User: The target is a right-handed beta helix domain-containing protein from unclassified Bacteroidota.

Target sequence: MDNATVLSSDFGIGHLWECGAGFSFEENDFSKYFDGPVSNYFGIIINNSEAVNEVYKNNFSGLSYANYADRKNWGGTDYEGPTYYCNENEKNYADFYVVDKLLNHSPHSGIVSFQGDDNHVAGNTSTQNEARWHFYNGGEHLVAYYYNQNNSIEIPELSKTHHVARVPKNLTYTCPSHYGGSADL

Starting nanobody sequence: QVQLQESGGGLVQAGGSLRLTCALSERTFPILAMGWFRQPPGKEREFVASLDWVFGTTHYTDSVKGRFTISRDNAENTLYLQMNSLKTEDTAVYYCAAEAPGPLDDPGSYDYWGQGTQVTVSS

The two are predicted to dock like this:
């Protein structure tokens, strides 16, 4: 298990992933350590990674952009690209932020079109809701975001989403630990 | 609230140089990218240069490549545009813009704009 701490006088990046095989970032704590005069604090940046990628059960607190995806992060299928499941967000400016800074939009820009599905909700939470964005999608492809409507901290507020189809479900995701019984209480 | 203020414009002869400065005011929110746009007399605003604040990459419109350089000073919250070998066609009001969730050459991608600074290049 990797623990990453954001540390910067100008801006900080907890983890940067570019161009590669699939990855999984699981059960890490990303929090702001230092506050500079003009800085961006990032939890995870994904840039030009079209593979199956998972950001699972991490804690993101006090950041500028907890999860930031730029350029080509969609592999062209329903599951090639980053999926964000069971992450806990607190006091971030943006919890999930997708940008498309390509000057002539690529069909692979943005992220995968689904966060969850009819049988599986995303399970991400946002508490102490100071965020401007729960989920901002600056890509051309709509993102369908599946959430448990019976848990208020899992509900992405309409005014804090952009280009995201909010799909309410009556499903609970227990968010099990993948590392030998570490409990998420 | 973000406020952008351009400075460094003025009258210059063709072949000369100017350095534009864009100062950001106090901010509590992050900036992802900044850019320079210009509006020539009687024309629509057009892209000049952009800087991706995250990766430090730059992009320029073709007509200014090799003559203009965009740069930043993170410690001073300042964006620069060094303009060399100026031509009369460079005459315009130059605008600084910030926060670009979409394509960096699209003015619609930017949420914050300065008031503009006039650059006039005489022959």
């Amino acid at each position: 298990m990797d623990n990453a701490t954001v540390l910067s006088s100008d801006f900080g990046i907890g983890h940067l992933w570019e161009c590669g095989a699939g990855f999984s970032f699981e059960e890490n704590d990303f929090s702001k350590y230092f506050d500079g005069p003009v800085s961006n604090y990032f939890g995870i940046i994904i840039n030009n990674s079209e593979a199956v990628n998972e950001v699972y059960k991490n804690n993101f607190s006090g950041l500028s952009y907890a999860n930031y995806a730029d350029r080509k992060n969609w592999g062209g299928t329903d599951y090639e690209g980053p999926t964000y499941y069971c992450n806990e967000n607190e006091k971030n400016y943006a919890d999930f932020y997708v940008v498309d800074k390509l000057l002539n939009h690529s069909p692979h820009s943005g992220i995968v079109s689904f966060q969850g599905d009819d049988n599986h909700v995303a399970g991400n939470t946002s508490t102490q809701n100071e965020a401007r964005w729960h989920f901002y999608n600056g890509g051309e492809h709509l993102v369908a975001y599946y959430y448990n409507q019976n848990n208020s901290i899992e509900i992405p507020e309409l005014s804090k989403t952009h280009h995201v189809a909010r799909v309410p479900k009556n499903l609970t995701y227990t968010c099990p630990s993948h590392y030998g019984g570490s409990a998420d209480l | 609230q973000v406020q952008l203020q351009e400075s460094g414009g003025g009258l210059v002869q063709a072949g000369g140089s100017l350095r534009l400065t864009c100062a950001l005011s106090e901010r509590t929110f992050p900036i992802l990218a900044m850019g320079w746009f210009r509006q020539p007399p009687g024309k629509e605003r057009e892209f000049v240069a952009s800087l991706d604040w995250v990766f430090g990459t730059t992009h320029y419109t073709d007509s200014v490549k090799g003559r203009f350089t965009i740069s930043r000073d993170n410690a001073e919250n300042t964006l620069y545009l060094q303009m060399n070998s100026l031509k009369t066609e460079d005459t315009a009001v130059y605008y600084c813009a910030a926060e670009a969730p979409g394509p960096l050459d699209d003015p619609g991608s930017y949420d914050y704009w300065g008031q503009g600074t006039q650059v006039t290049v005489s022959s």

Model: All structures and outcomes discussed here are computed predictions, with no experimental measurement behind them.

User: The first trial makes Leu32Ile in the binder's CDR1 and Phe55Trp in CDR2. What happens?

Model: The pair ranks higher and becomes the parent sequence. Trp55 keeps target Leu16 and Asn47, adds Ile45 and Arg71, and hydrogen bonds to Asp70. Ile32 stays against target Tyr65, Tyr68 and Tyr97 but loses Phe42 and a backbone bond to Lys101. Tryptophan's larger, hydrogen-donating ring may explain the gain, though neither mutation is tested alone.

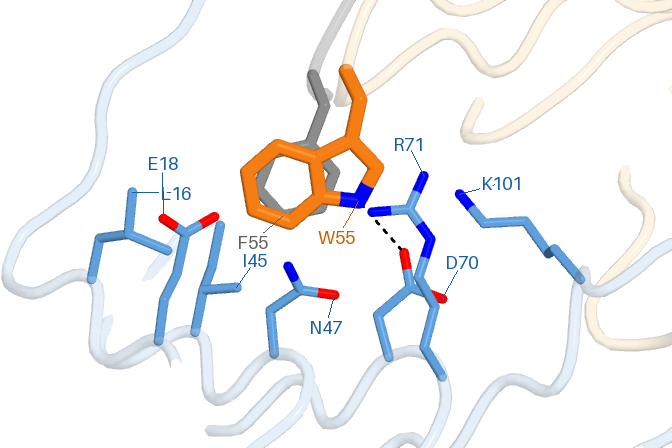
Phe55Trp near target Leu16, Ile45 and Asp70, with the old side chain gray, the new orange and target residues blue. In every panel, a dashed line is a polar contact in that particular model; the text goes by what most predictions agree on, which may be fewer bonds.

User: What about Ile31Tyr, Trp53Leu and, in CDR3, Asp105Asn?

Model: Computed binding goes up, and all three stay. Tyr31 retains the backbone bond to target Asn40, Leu53 still grazes target Phe11, and Asn105 still rests on target Leu103. Such similar contacts leave the gain unexplained.

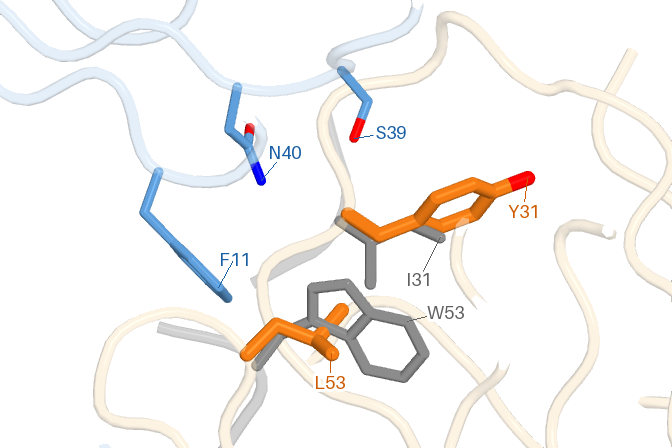
Ile31Tyr and Trp53Leu beside target Phe11, Ser39 and Asn40.

User: And Pro30Trp with Trp55His?

Model: They rank far lower and are dropped. The variant cannot be placed reliably on the target. In the parent sequence, Pro30 lies against target Tyr65 and Tyr93; tryptophan may crowd them, while histidine may be too small for Trp55's patch.

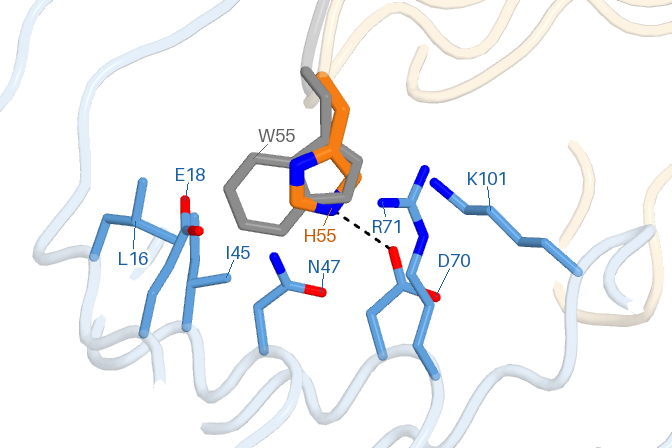
Trp55His with target Leu16, Ile45 and Asp70.

User: How do Arg27Tyr, Ile32Leu and Ala100Thr fare?

Model: The calculation strongly disfavors them, so the parent sequence stands. Leu32 regains its starting contacts, position 27 stays free, and Thr100 only brushes target Lys101, as alanine does. Binder Glu99 loses a hydrogen bond to target Tyr65, but the contacts hardly explain so large a drop.

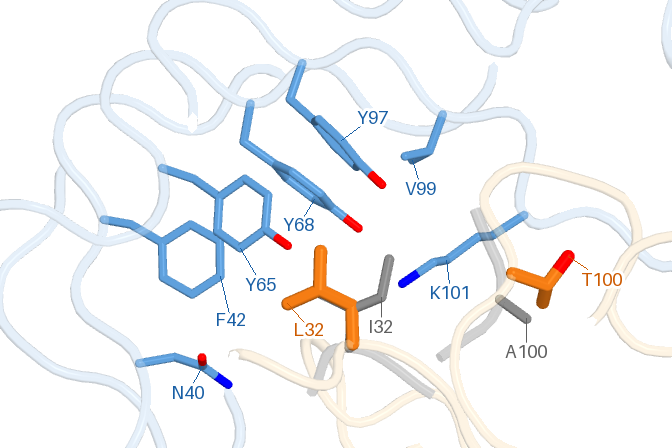
Ile32Leu and Ala100Thr among target Phe42, Tyr65 and Lys101.

User: What do Tyr31Leu and Ile32Phe do?

Model: They come out far behind in the prediction and are discarded. No dependable complex emerges. Phenylalanine may be too bulky where Ile32 meets target Tyr65 and Tyr68, although Leu31 could also contribute.

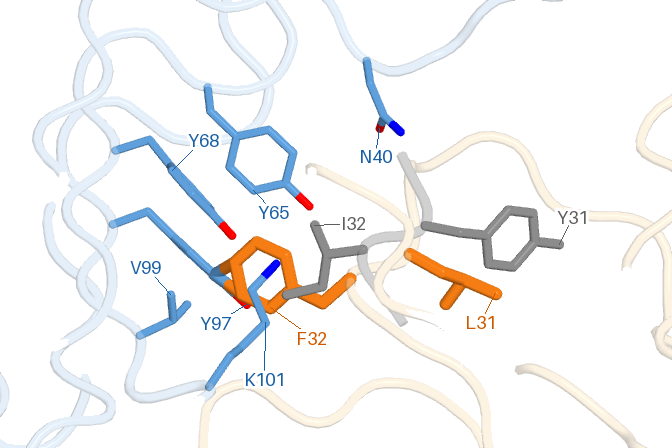
Ile32Phe and Tyr31Leu near target Asn40, Tyr65 and Tyr68.

User: How about Thr28Asn and Glu99Asp?

Model: This pair outperforms the parent sequence in silico and is kept. Position 28 gives up a faint contact with target Ser39. The shorter Asp99 loses the hydrogen bond to target Tyr65, only skimming that residue, Tyr93 and Tyr97. The bond appears dispensable, but the reason for the gain is unclear.

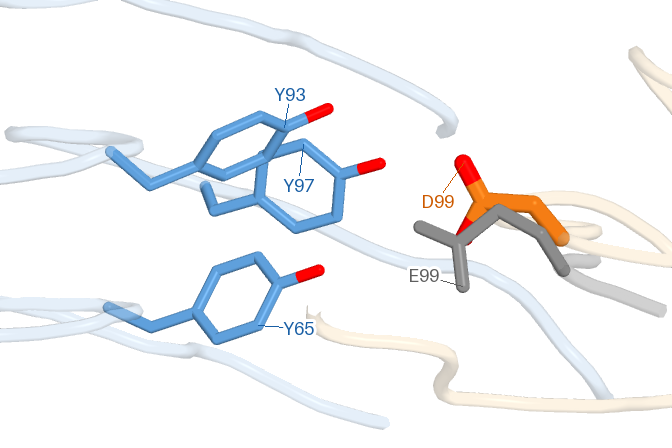
Glu99Asp beside target Tyr65, Tyr93 and Tyr97.

User: And Ala33Val with Asp99Ser?

Model: Computed binding goes down, so neither stays. Val33 presses more fully against target Lys101, but Ser99 leaves the target's tyrosines and binder Pro101 loses target Val99. Those losses may outweigh the added contact.

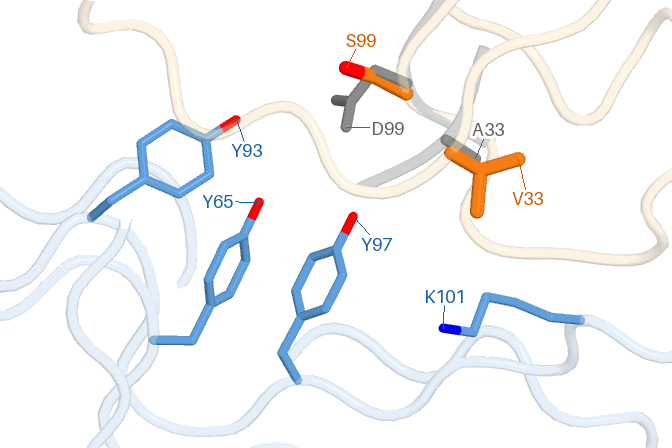
Ala33Val and Asp99Ser with target Tyr65, Tyr97 and Lys101.

User: What comes of His59Gly, Gly102Arg and Pro103Ile?

Model: The set ranks lower and is left behind. In CDR3, both positions start with only faint contacts. Arg102 gains a salt bridge to target Glu140 and a hydrogen bond to Gly138, while Ile103 meets target His105 and bonds backbone to backbone with Asp100. However, Gly59 in CDR2 loses target Leu103. That loss, or a change in CDR3's preferred shape, may cost more than the new bonds return.

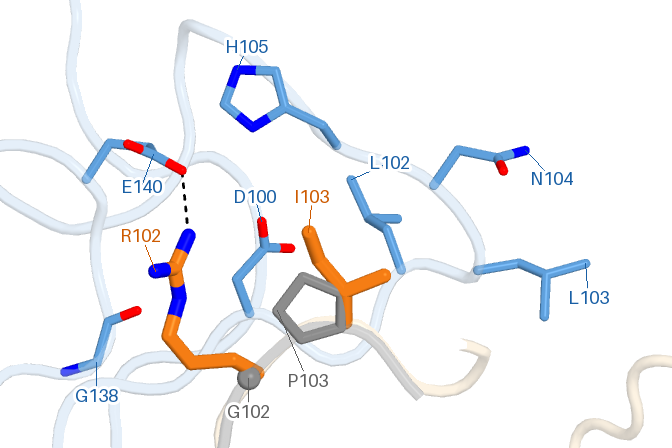
Pro103Ile and Gly102Arg near target His105, Gly138 and Glu140.

User: What about Phe29Tyr, Pro30His and Asp52Glu?

Model: They underperform by a wide margin in silico and are dropped. Tyr29 moves from target Tyr93 to Val38, Ser39 and Asn40. His30 keeps the backbone bond to target Tyr65 but no longer lies against that residue. Glu52, like aspartate, pairs with target Lys101 near the like-charged Asp70. Disturbed CDR1 packing is a plausible cause.

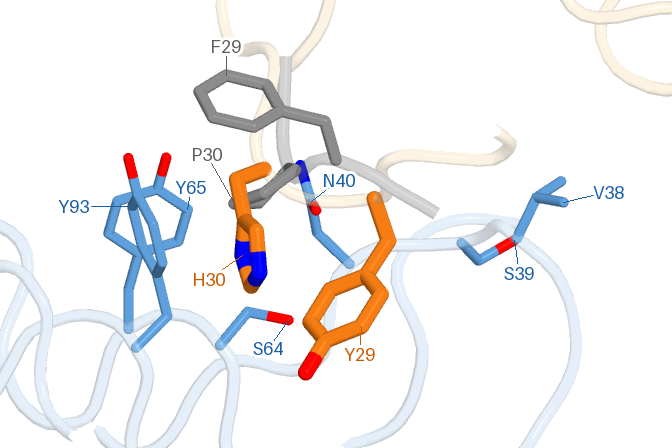
Pro30His and Phe29Tyr among target Asn40, Tyr65 and Tyr93.

User: How do Gly56Leu, Pro101Asn and Leu104Phe fare?

Model: The calculation favors them, and they join the parent sequence. The binder shifts, and its His59 leaves target Leu103. Asn101 trades target Val99 and Asp100 for a hydrogen bond to Tyr136. Where Leu104 leans on target Lys101, Phe104 bonds with it through the backbone and covers target Leu102 and Leu103, nonpolar partners that suit its ring. Position 56 has no lasting contact, so CDR3 seems the likelier source of the gain.

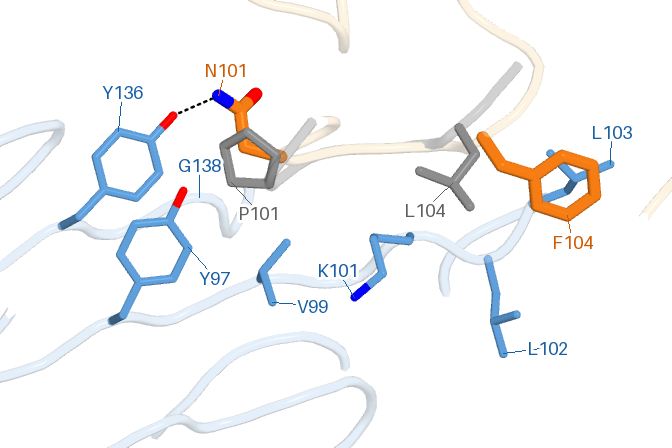
Pro101Asn and Leu104Phe with target Leu102, Leu103 and Tyr136.

User: And Asn28Glu, Tyr31Phe and Ile32Val?

Model: Computed binding goes down sharply, and none is kept. Phe31 preserves the backbone bond to target Asn40, but Glu28 loses target Val38 and the smaller Val32 loses target Tyr97. Binder Trp55 also sits less snugly against target Asp70 and Arg71. These losses may add up.

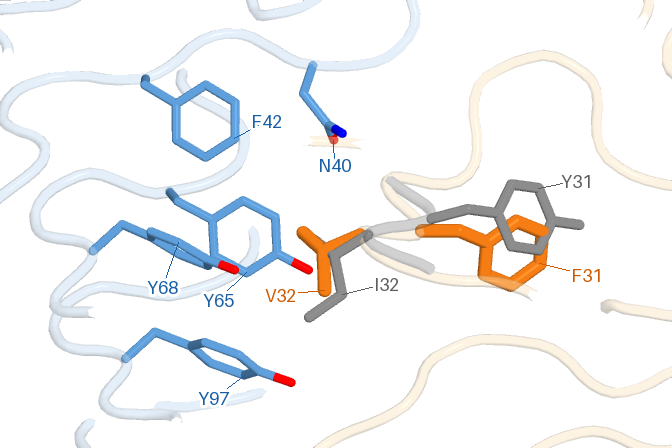
Ile32Val and Tyr31Phe beside target Asn40, Tyr68 and Tyr97.

User: What do Pro30Ser, Pro103Gly and Phe104Leu do?

Model: They rank far lower, leaving the parent sequence unchanged. Ser30 hydrogen bonds to target Asn40 and Ser64, but both it and binder Phe29 lose target Tyr93. Gly103 releases target His105, and Leu104 retreats from the target's leucines to Lys101. New polar bonds apparently cannot replace the lost packing and proline rigidity.

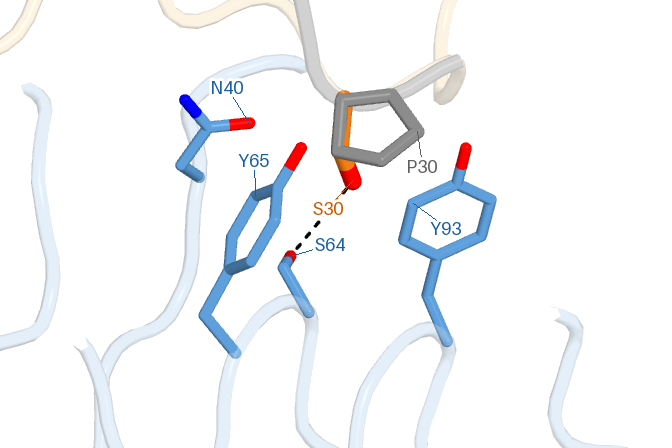
Pro30Ser near target Asn40, Ser64, Tyr65 and Tyr93.

User: How about Tyr31Gly and Val54Ala?

Model: The pair is heavily disfavored by the calculation and set aside. Its position on the target is uncertain. Glycine may loosen CDR1, and alanine may leave a gap where Val54 meets target Phe42 and Tyr68.

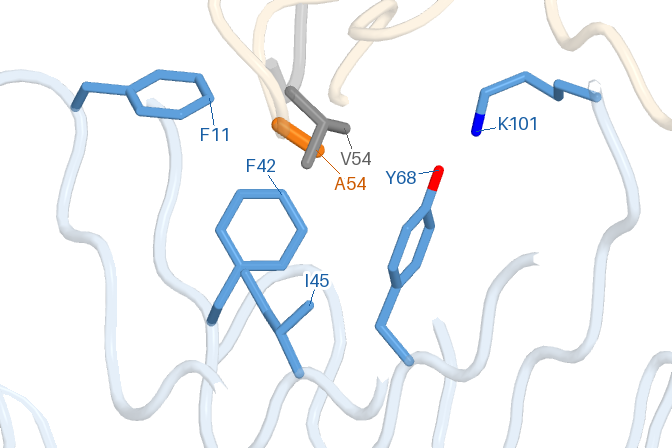
Val54Ala with target Phe42 and Tyr68.

User: What comes of Arg27Leu and Ile32Tyr?

Model: They fall far behind in the prediction and are dropped. The model finds no trustworthy arrangement. Arg27 only grazes target Ser39 in the parent sequence, so crowding of the target's tyrosines by Tyr32 is the likelier, though unproven, cause.

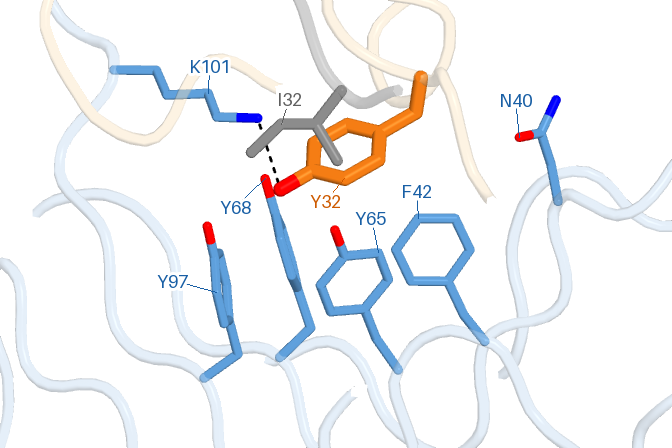
Ile32Tyr among target Tyr65, Tyr68 and Tyr97.

User: And Leu56Asn with Ala100Gly?

Model: They come out ahead in the prediction and are kept. Asn56 newly brushes target Phe11, while Gly100 stays near target Lys101 but leaves Val99. Binder Ile32 gains a backbone bond to target Lys101 and loses Tyr97, and binder Ala33 eases off that lysine. A polar residue may suit the mostly free position 56, or glycine may let the loops settle.

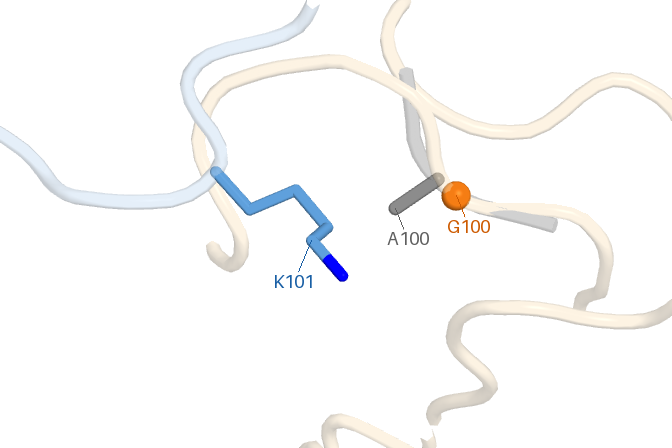
Ala100Gly beside target Lys101.

User: Which design is best overall?

Model: The one from that last trial, which ranks far higher than the start and has a confidently predicted interface.

Final sequence: QVQLQESGGGLVQAGGSLRLTCALSERNFPYIAMGWFRQPPGKEREFVASLDLVWNTTHYTDSVKGRFTISRDNAENTLYLQMNSLKTEDTAVYYCAADGNGPFNDPGSYDYWGQGTQVTVSS

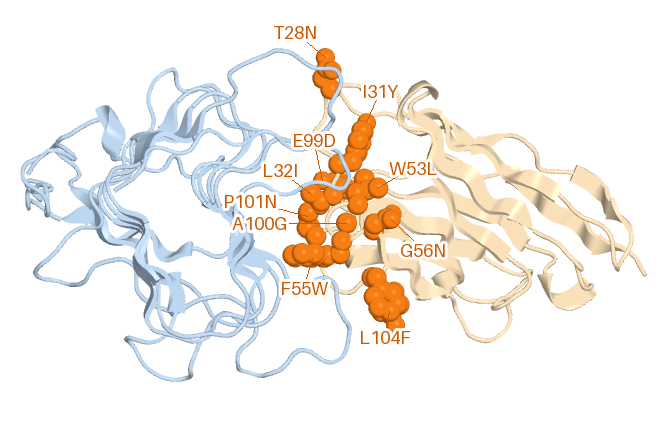
The final complex, with the target pale blue, the binder pale orange and side chains that differ from the start as orange spheres.

User: What does this target want from a binder?

Model: The predictions favor closely fitted, largely nonpolar side chains, although no trial isolates a single mutation. In CDR1, that means aromatic Phe29, rigid Pro30 and mid-sized Ile32 against target Tyr93, Tyr65 and Tyr68, with Tyr31's backbone bonded to target Asn40.

In CDR2, they favor an acid at 52 for target Lys101, compact Val54 against target Phe42 and Tyr68, and a large, hydrogen-donating Trp55 reaching target Leu16, Ile45 and Asp70. In CDR3, polar Asn101 bonds to target Tyr136, Pro103 meets target His105, and Phe104 and Asn105 lie against target Leu103.

The predictions argue against aromatic or smaller residues at 32, replacing Pro30 or Pro103, and shrinking positions 54, 55 or 104. Added hydrogen bonds or salt bridges do not guarantee better computed binding when existing packing is lost.